# Reading nanobody substitutions against an ArsR family regulator

The target is a Pseudomonas ArsR family transcriptional regulator: MIENQDRTAASTICQLELETLIRAIAHVSRRNILLWLKEPLTNFPNQQYGQNLGICMSEITRRCALSQSTVSRHLAQLKEAGLLDMKQVGTFRFFKRNEKSIRRFQSMLAEHLGIPWYLKRS

The starting nanobody, numbered sequentially, is: QVQLQESGGGLVQAGGSLRLSCAGSGRSFSLFWMAWFRQAPGKEREFVSSIGPSSLVIVYRDSVKGRFTIARDNAANAVYLQMNSLKPEDTAVYYCAAYDPVDEYEYWGQGTQVTVSS

A model of the two together, with the target as the first chain:
């Protein structure tokens, strides 16, 4: 009985976090933003300034070919889920991927899909 | 940062049982994938069992399935291997291993000897 309570509580917390992350990428534009930010020099060649901070809102908007308000909503959803980090300098907002959060998401998803993991060589 | 220490090994007669424990210190390993491996003299280290961070995915080597049970207690920062119906071919040093998928880092214990006599 005690074991069931511990497993149930841990599973519920993990499932709530996973659900939030799945919702964040349940849109093609948000998945594209994540993919493009993986190769920022290639995908945003016009941004020379502030690359250490990430890619600014205007360049992401330009590549999405969507309204600024729509892209702003997409970026907010990704940031609120923890998949992007944002830094503001003056009126400019810069976004970059949170690689640790993305790897945590991958691990949670693999477990919930029944995909085992163990050390590959050892 | 993370240290793993196995315990519970020893000498047992065939058909007997042992319970191995792996205690973690340093950081919590509640988000880590945990596994047991073993290595017999003159052989390569081999996978025994693994368990996911939330105990939703559990895997056993075919030769131990039905005899061994892996479990974890995240509150105690520990992982266990209950070994029943032991056979001489289970004789090996058993290692606890942890994989941190966020930092992509592997941690290994120093091992505990299990010897099964016929």
């Amino acid at each position: 009985m005690i074991e069931n309570q511990d497993r149930t509580a841990a599973s519920t917390i993990c499932q709530l976090e996973l659900e939030t992350l799945i919702r964040a990428i349940a849109h093609v534009s948000r998945r594209n933003i994540l993919l493009w930010l993986k190769e920022p020099l290639t995908n945003f060649p016009n941004q020379q300034y502030g690359q250490n901070l990430g890619i600014c809102m205007s360049e992401i908007t330009r590549r999405c070919a969507l309204s600024q308000s729509t892209v702003s909503r997409h970026l907010a959803q990704l940031k609120e889920a923890g998949l992007l980090d944002m830094k503001q300098v003056g009126t400019f907002r810069f976004f970059k991927r949170n690689e640790k959060s993305i790897r945590r998401f991958q691990s949670m998803l693999a477990e919930h899909l029944g995909i085992p993991w163990y050390l590959k060589r050892s | 940062q993370v240290q793993l220490q196995e315990s519970g090994g020893g000498l047992v007669q065939a058909g007997g049982s042992l319970r191995l424990s792996c205690a973690g210190s340093g950081r919590s390993f509640s988000l880590f994938w945990m596994a047991w491996f073993r290595q017999a003299p003159g052989k390569e280290r081999e996978f025994v069992s693994s368990i996911g961070p939330s105990s939703l995915v559990i895997v056993y080597r075919d030769s131990v399935k039905g005899r061994f049970t892996i479990a974890r207690d995240n509150a105690a920062n520990a992982v266990y291997l209950q070994m029943n119906s032991l056979k001489p071919e289970d004789t090996a040093v058993y290692y606890c291993a942890a994989y941190d998928p966020v930092d992509e880092y592997e941690y290994w214990g120093q091992g505990t000897q299990v010897t099964v006599s016929s």

All structures and binding effects here are computed estimates, and none has been tested experimentally.

## Mutant 1

Problem: Would changing the nanobody's serine 50 to valine, glycine 52 to lysine and leucine 56 to arginine mature its affinity?

Solution: No, predicted affinity erodes sharply. In the parent sequence, these CDR2 positions sit near target Trp117, Tyr118 and Glu111, with Leu56 also touching His112. The mutant has no reliable pose. Long, charged side chains may crowd a loop that binds Glu111 through backbone hydrogen bonds.

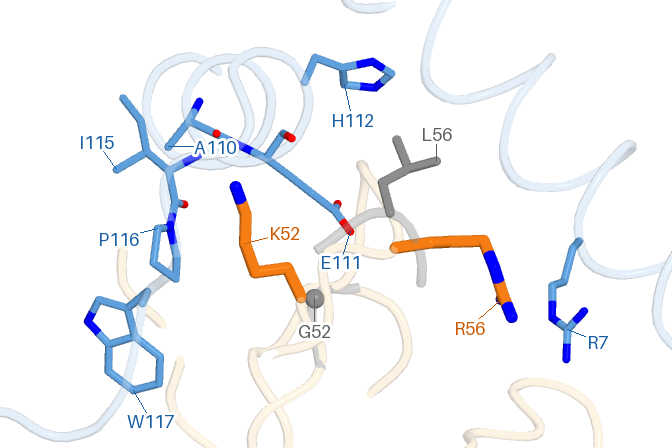
Arg56 and Lys52 overlaid near target Glu111 and His112, with old side chains gray, new ones orange and target residues blue. Only one of the repeated predictions is pictured each time, with dashes for its possible hydrogen bonds; only those that persist from model to model count as bonds in the text.

## Mutant 2

Problem: Are serine 55 to isoleucine, leucine 56 to phenylalanine and valine 102 to alanine worth making?

Solution: Not for binding; little change is expected. The pose shifts, but both CDR2 positions keep their backbone hydrogen bonds to target Glu111. Ile55 adds contact with target Cys14 and His112, while Phe56 leaves His112 for Gln5. In CDR3, the smaller Ala102 loses target Arg104. Gains and losses seem to cancel, and the parent sequence stays.

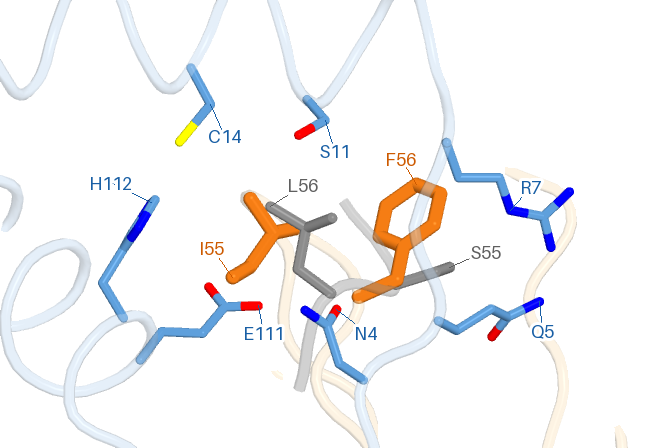
Phe56 and Ile55 near target Gln5, Cys14 and Glu111, with the old binder overlaid.

## Mutant 3

Problem: Do leucine 31 to tyrosine, serine 55 to asparagine and leucine 56 to asparagine damage the interface?

Solution: Yes, binding likely suffers badly, and the complex cannot be modeled convincingly. Leu31 in CDR1 originally rests against target Arg104, and Leu56 against target Glu111 and His112. Polar asparagine may be a poor replacement for that second, greasy contact.

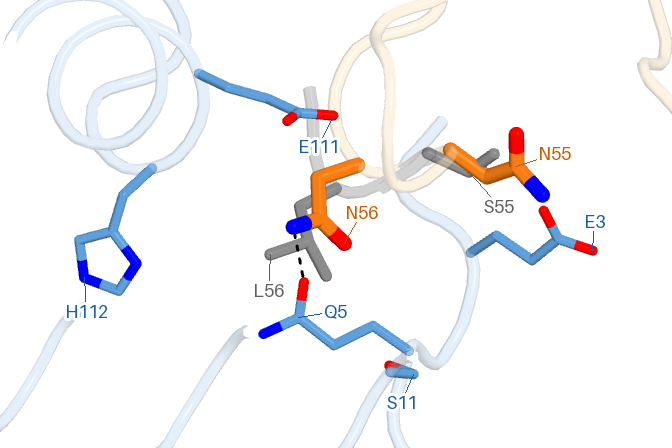
Asn56 and Asn55 with target Glu111 and His112.

## Mutant 4

Problem: If we change proline 53 to alanine, serine 55 to threonine and tyrosine 99 to aspartate, do we lose affinity?

Solution: Yes, predicted affinity falls steeply, with no dependable pose. Tyr99 in CDR3 had touched target Trp117 and Leu119, while Pro53 and Ser55 lay by target Glu111. Removing proline could loosen CDR2, but the responsible substitution is unresolved.

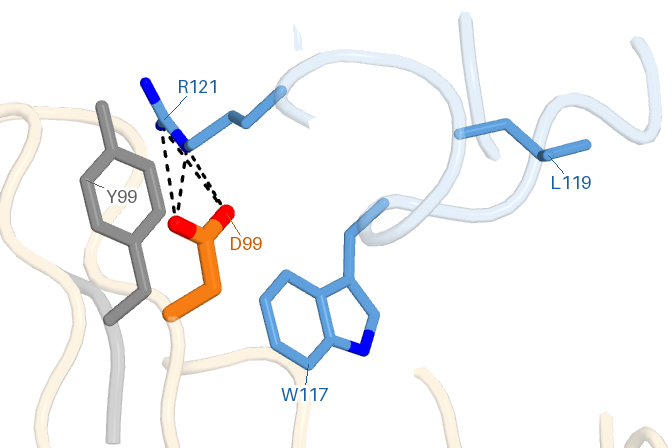
Tyrosine 99 to aspartate, with target Trp117, Leu119 and Arg121.

## Mutant 5

Problem: Are serine 55 to arginine, leucine 56 to lysine and valine 102 to tryptophan tolerated?

Solution: No, much of the predicted affinity is lost, and the nanobody's placement becomes uncertain. Val102 fits against target Lys100 and Arg104, where tryptophan may be too bulky. Lys56 also puts a charge where leucine covered target Glu111 and His112.

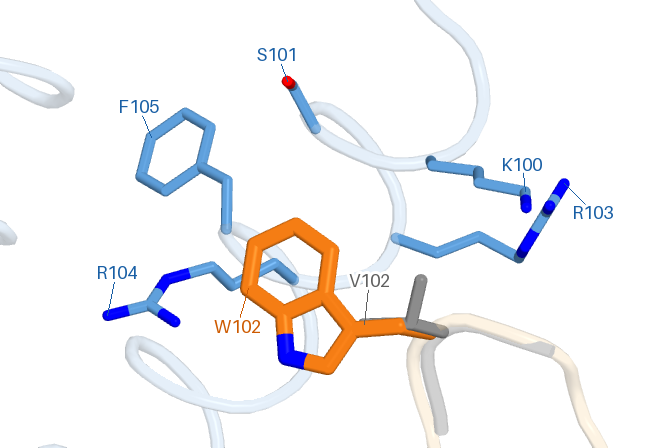
Trp102 overlaid near target Lys100, Arg103 and Arg104.

## Mutant 6

Problem: True or false: serine 50 to threonine, tyrosine 99 to phenylalanine and proline 101 to serine favor binding.

Solution: False; they are predicted to disfavor it strongly. No credible pose emerges. The first two are conservative substitutions near target Trp117. Pro101 leans on target Ser107, and its ring may hold CDR3 in a shape that flexible serine cannot maintain.

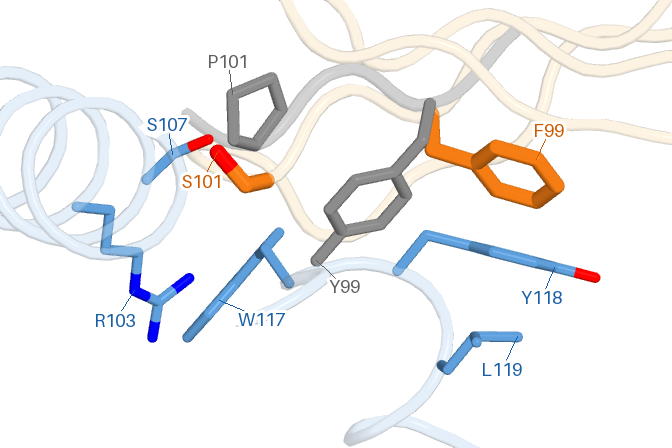
Ser101 and Phe99 with target Ser107, Trp117 and Leu119.

## Mutant 7

Problem: Would leucine 31 to isoleucine, tryptophan 33 to phenylalanine and serine 54 to asparagine count as affinity maturation?

Solution: No, modeled affinity drops heavily, and the binding mode is unclear. Trp33 in CDR1 hydrogen-bonds to target Ser107 and contacts Glu111, Pro116 and Trp117. Phenylalanine is smaller and lacks the indole NH, a plausible cost, though the other substitutions also disturb interface positions.

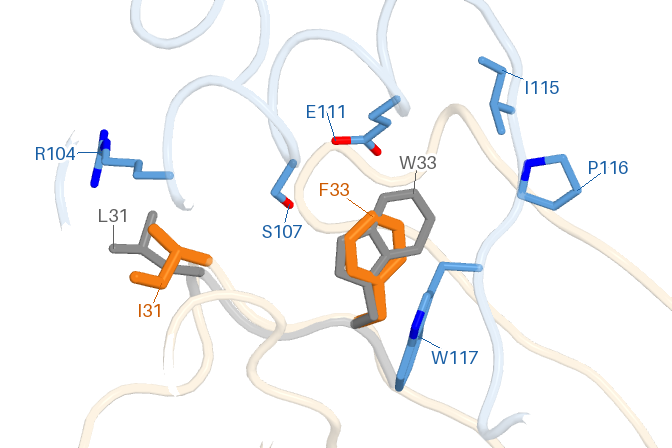
Phe33 and Ile31 overlaid near target Arg104, Ser107 and Trp117.

## Mutant 8

Problem: Consider valine 57 to leucine, alanine 97 to tryptophan and tyrosine 99 to aspartate. Worth it?

Solution: Probably, yes. A gain in binding is predicted, and all three enter the parent sequence. In a shifted pose, Leu57 keeps valine's contacts, reaches target Ile115 and adds a backbone hydrogen bond to Glu111. Ala97 hardly reached the target, whereas Trp97 lays its large ring against target Tyr118. Asp99 gives up target Leu119 but hydrogen-bonds to Trp117 and forms a salt bridge with Arg121.

The same aspartate appeared in mutant 4, so its value may depend on its neighbors. Perhaps Trp97 supplies the aromatic surface that leaves with Tyr99.

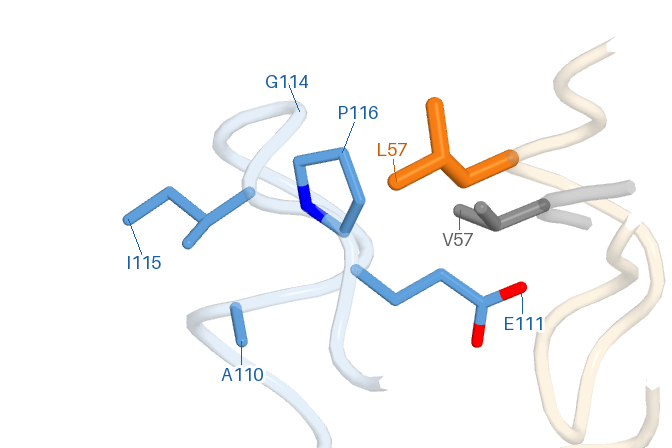
Valine 57 to leucine, with target Glu111, Gly114, Ile115 and Pro116.

## Mutant 9

Problem: Would leucine 56 to threonine and aspartate 100 to tryptophan harm the interface?

Solution: Yes, binding likely suffers severely, with no trustworthy arrangement of the chains. Threonine offers less nonpolar surface than leucine to target Glu111 and His112. Asp100 only grazes target Arg121, but tryptophan there removes a complementary charge and adds considerable bulk.

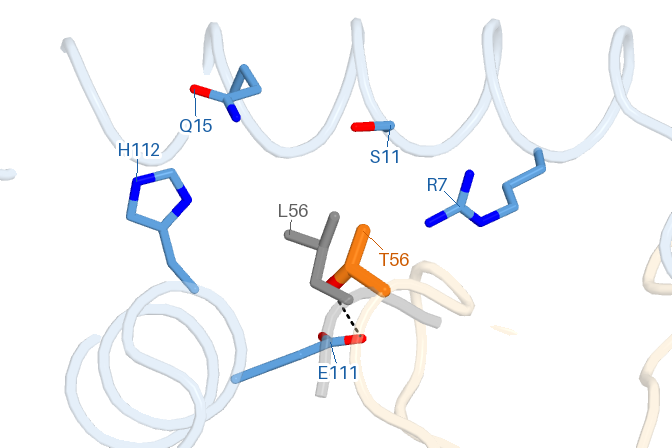
Leucine 56 to threonine, with target Glu111 and His112.

## Mutant 10

Problem: Do we lose affinity with serine 54 to aspartate and serine 55 to arginine?

Solution: Yes, predicted affinity falls. Both positions retain their backbone hydrogen bonds to target Glu111. Asp54 gains contact with target Cys14 but brings a negative charge close to Glu111, which probably repels it. Arg55 forms no compensating salt bridge.

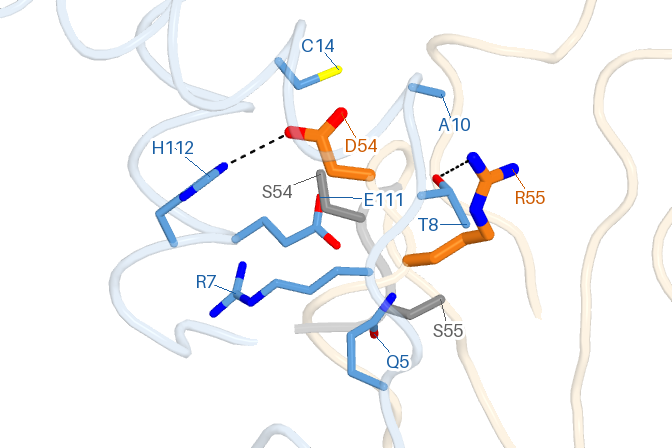
Asp54 and Arg55 with target Cys14 and Glu111.

## Mutant 11

Problem: Can the nanobody tolerate serine 55 to glutamate and leucine 56 to proline without losing affinity?

Solution: No, a large loss is expected, and the pose is unresolved. Both original residues form backbone hydrogen bonds with target Glu111. Proline has no backbone NH to donate, and glutamate risks repelling that acidic partner.

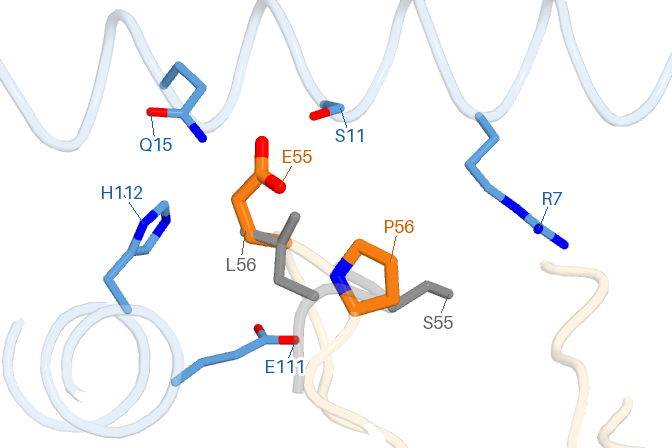
Pro56 and Glu55 overlaid near target Glu111 and His112.

## Mutant 12

Problem: True or false: relative to the parent sequence, leucine 31 to glutamate and tyrosine 105 to glutamate favor binding.

Solution: True, by prediction, and both are carried forward. Glu31 preserves leucine's contact with target Arg104 and adds a salt bridge, since glutamate offers both a short aliphatic stretch and an opposite charge. In CDR3, Tyr105 only brushed target Arg121, and Glu105 has no lasting partner. Trp97 also gains contact with target Trp117. The salt bridge is the likeliest explanation, though Glu31 is not tested alone.

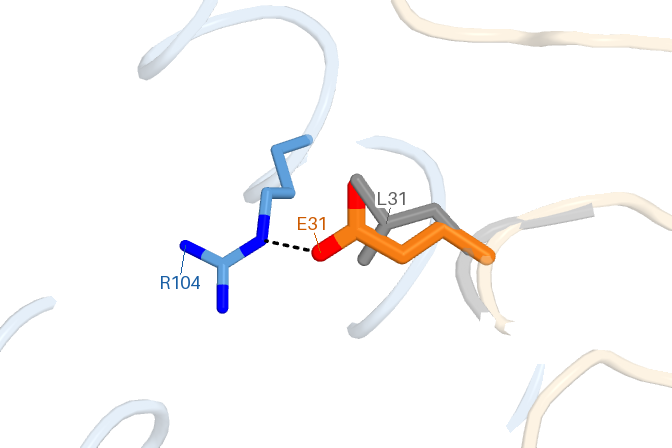
Leucine 31 to glutamate, with target Arg104.

## Mutant 13

Problem: Are serine 50 to isoleucine, glycine 52 to aspartate and tryptophan 97 to glycine affinity-maturing substitutions?

Solution: No, they greatly erode predicted affinity and leave no convincing complex. Gly97 removes the ring that met target Trp117 and Tyr118. Asp52 adds both volume and negative charge beside target Glu111. Either could be costly.

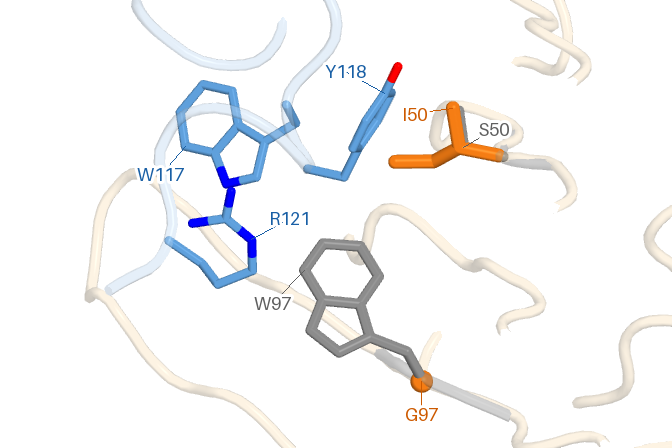
Gly97 and Ile50 overlaid near target Trp117 and Tyr118.

## Mutant 14

Problem: How about tryptophan 33 to phenylalanine with leucine 56 to glutamine?

Solution: Probably not worth it; binding is predicted to fall sharply, without a reliable pose. Phe33 again cannot supply tryptophan's hydrogen bond to target Ser107, and Gln56 makes the contact with target His112 more polar. Both substitutions echo earlier losing mutants.

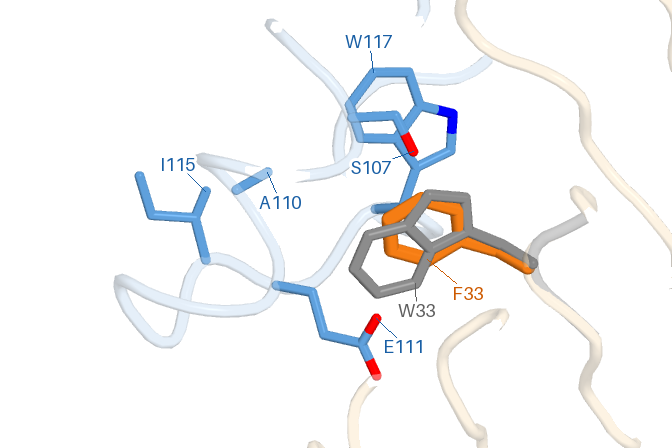
Phe33 overlaid near target Ser107, Ala110 and Trp117.

## Mutant 15

Problem: Is the interface damaged by leucine 57 to threonine, tryptophan 97 to alanine and aspartate 99 to tyrosine?

Solution: Yes, binding likely suffers. With positions 97 and 99 reverted, the pose shifts and contacts with target Leu119 return. Lost are Trp97's contacts with target Trp117 and Tyr118, and Asp99's hydrogen bond to Trp117. Thr57 bonds to the backbone of target Glu111 but misses Ile115. This supports mutant 8's substitutions as a group.

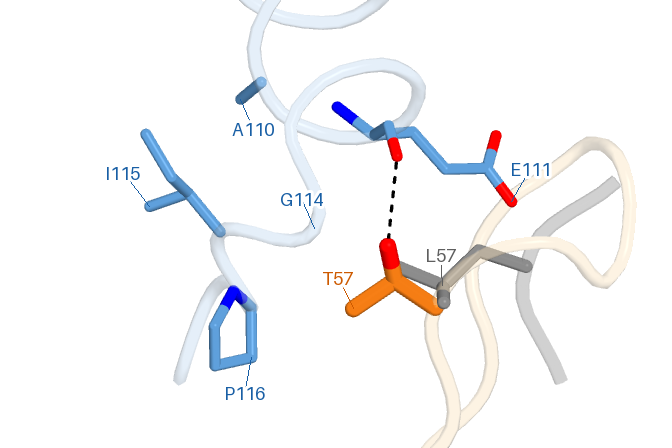
Leucine 57 to threonine, with target Glu111, Ile115 and Pro116.

## Mutant 16

Problem: If we make glycine 52 to leucine and serine 55 to tyrosine, does affinity drop?

Solution: Yes, predicted affinity drops steeply, and no placement is dependable. Both substitutions enlarge CDR2 beside target Glu111. Position 55 accepted isoleucine earlier, whereas every mutant replacing Gly52 has fared badly, suggesting little room there.

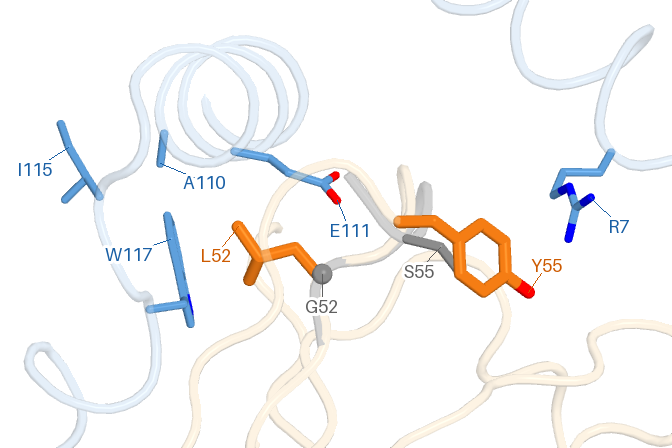
Leu52 and Tyr55 overlaid near target Ala110, Glu111 and Trp117.

## Mutant 17

Problem: Is affinity preserved with glycine 52 to arginine, proline 53 to tyrosine and glutamate 104 to glutamine?

Solution: No, the computed loss is large, and the chains have no clear fit. Two bulky residues replace compact ones near target Glu111. In CDR3, neutral glutamine also cannot reproduce Glu104's salt bridge with target Arg103.

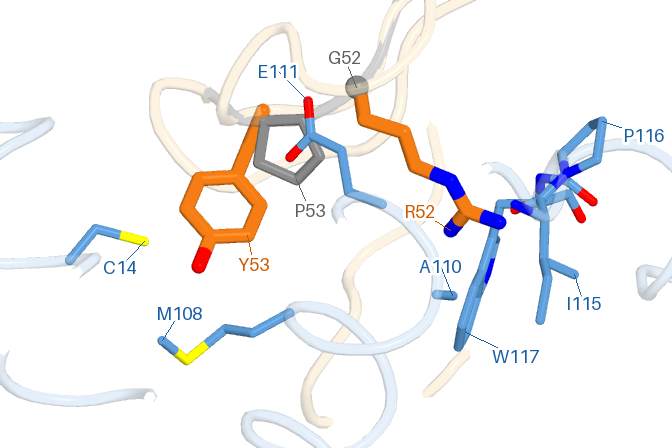
Arg52 and Tyr53 overlaid near target Ala110, Glu111 and Trp117.

## Mutant 18

Problem: True or false: serine 50 to alanine, serine 55 to alanine and aspartate 99 to leucine would favor binding.

Solution: False; the prediction strongly disfavors them. Ala50 makes closer contact with target Tyr118, and Ala55 keeps the backbone bond to target Glu111. Leu99 still touches target Trp117 but loses aspartate's hydrogen bond, while Leu57 slips off target Ile115. That missing bond may matter, although the contacts do not fully explain so large a drop.

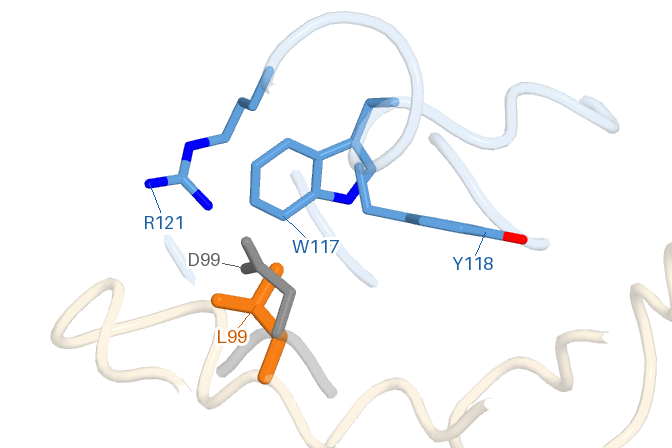
Aspartate 99 to leucine, with target Trp117, Tyr118 and Arg121.

## Mutant 19

Problem: Would serine 54 to glycine, leucine 57 to isoleucine and glutamate 106 to tyrosine mature affinity?

Solution: No, predicted affinity erodes substantially, and the pose is too uncertain to read. Glycine may loosen the loop at target Glu111, and isoleucine's earlier branching may fit target Gly114 and Ile115 less well. Tyr106 also removes a CDR3 negative charge beside target Arg121.

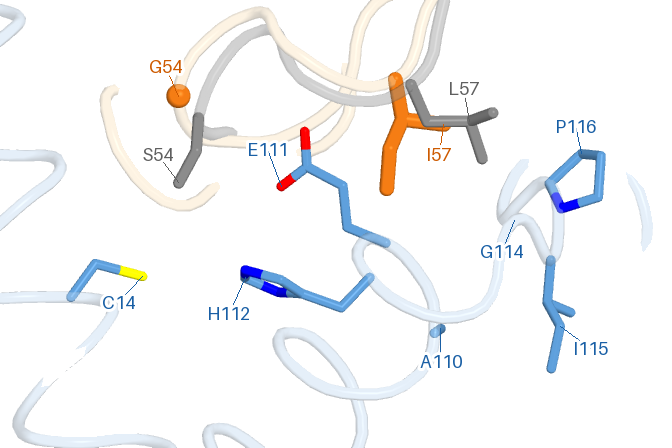
Ile57 and Gly54 overlaid near target Glu111, Gly114 and Ile115.

## What this target wants from a binder

The best design is mutant 12, combining Glu31, Leu57, Trp97, Asp99 and Glu105: QVQLQESGGGLVQAGGSLRLSCAGSGRSFSEFWMAWFRQAPGKEREFVSSIGPSSLLIVYRDSVKGRFTIARDNAANAVYLQMNSLKPEDTAVYYCWADDPVDEEEYWGQGTQVTVSS

Its predicted binding is far better than the start's, with moderate confidence in the modeled interface.

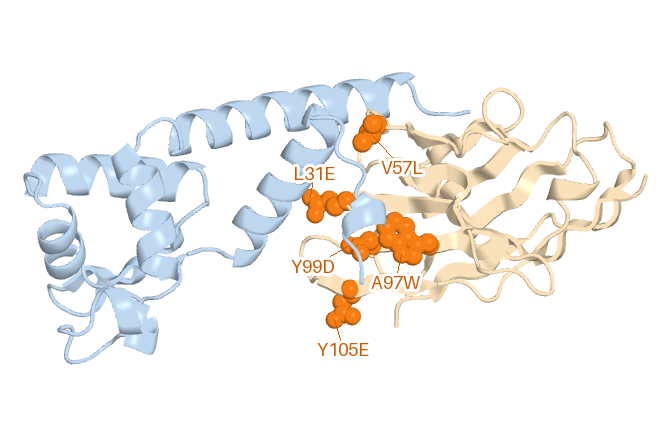
The final complex, with the target pale blue, the binder pale orange and changed side chains as orange spheres.

The predictions favor acidic side chains facing the target's basic helix: binder Glu31, Asp103 and Glu104 pair with target Arg104, Lys100 and Arg103, respectively. Around target Trp117 and Tyr118, they favor tryptophans at binder positions 33 and 97, with hydrogen bonds from Trp33 to target Ser107 and from Asp99 to target Trp117. Framework Phe37 and Phe47 also meet target Tyr118.

At target Glu111, the models favor backbone hydrogen bonds from binder positions 54 to 57, with hydrophobic side chains at 56 and 57. Because substitutions always came in groups, individual preferences remain inferences. The results argue against enlarging binder Gly52, replacing Pro53 or Pro101, shrinking either interface tryptophan, making position 56 polar, or placing negative charge beside target Glu111.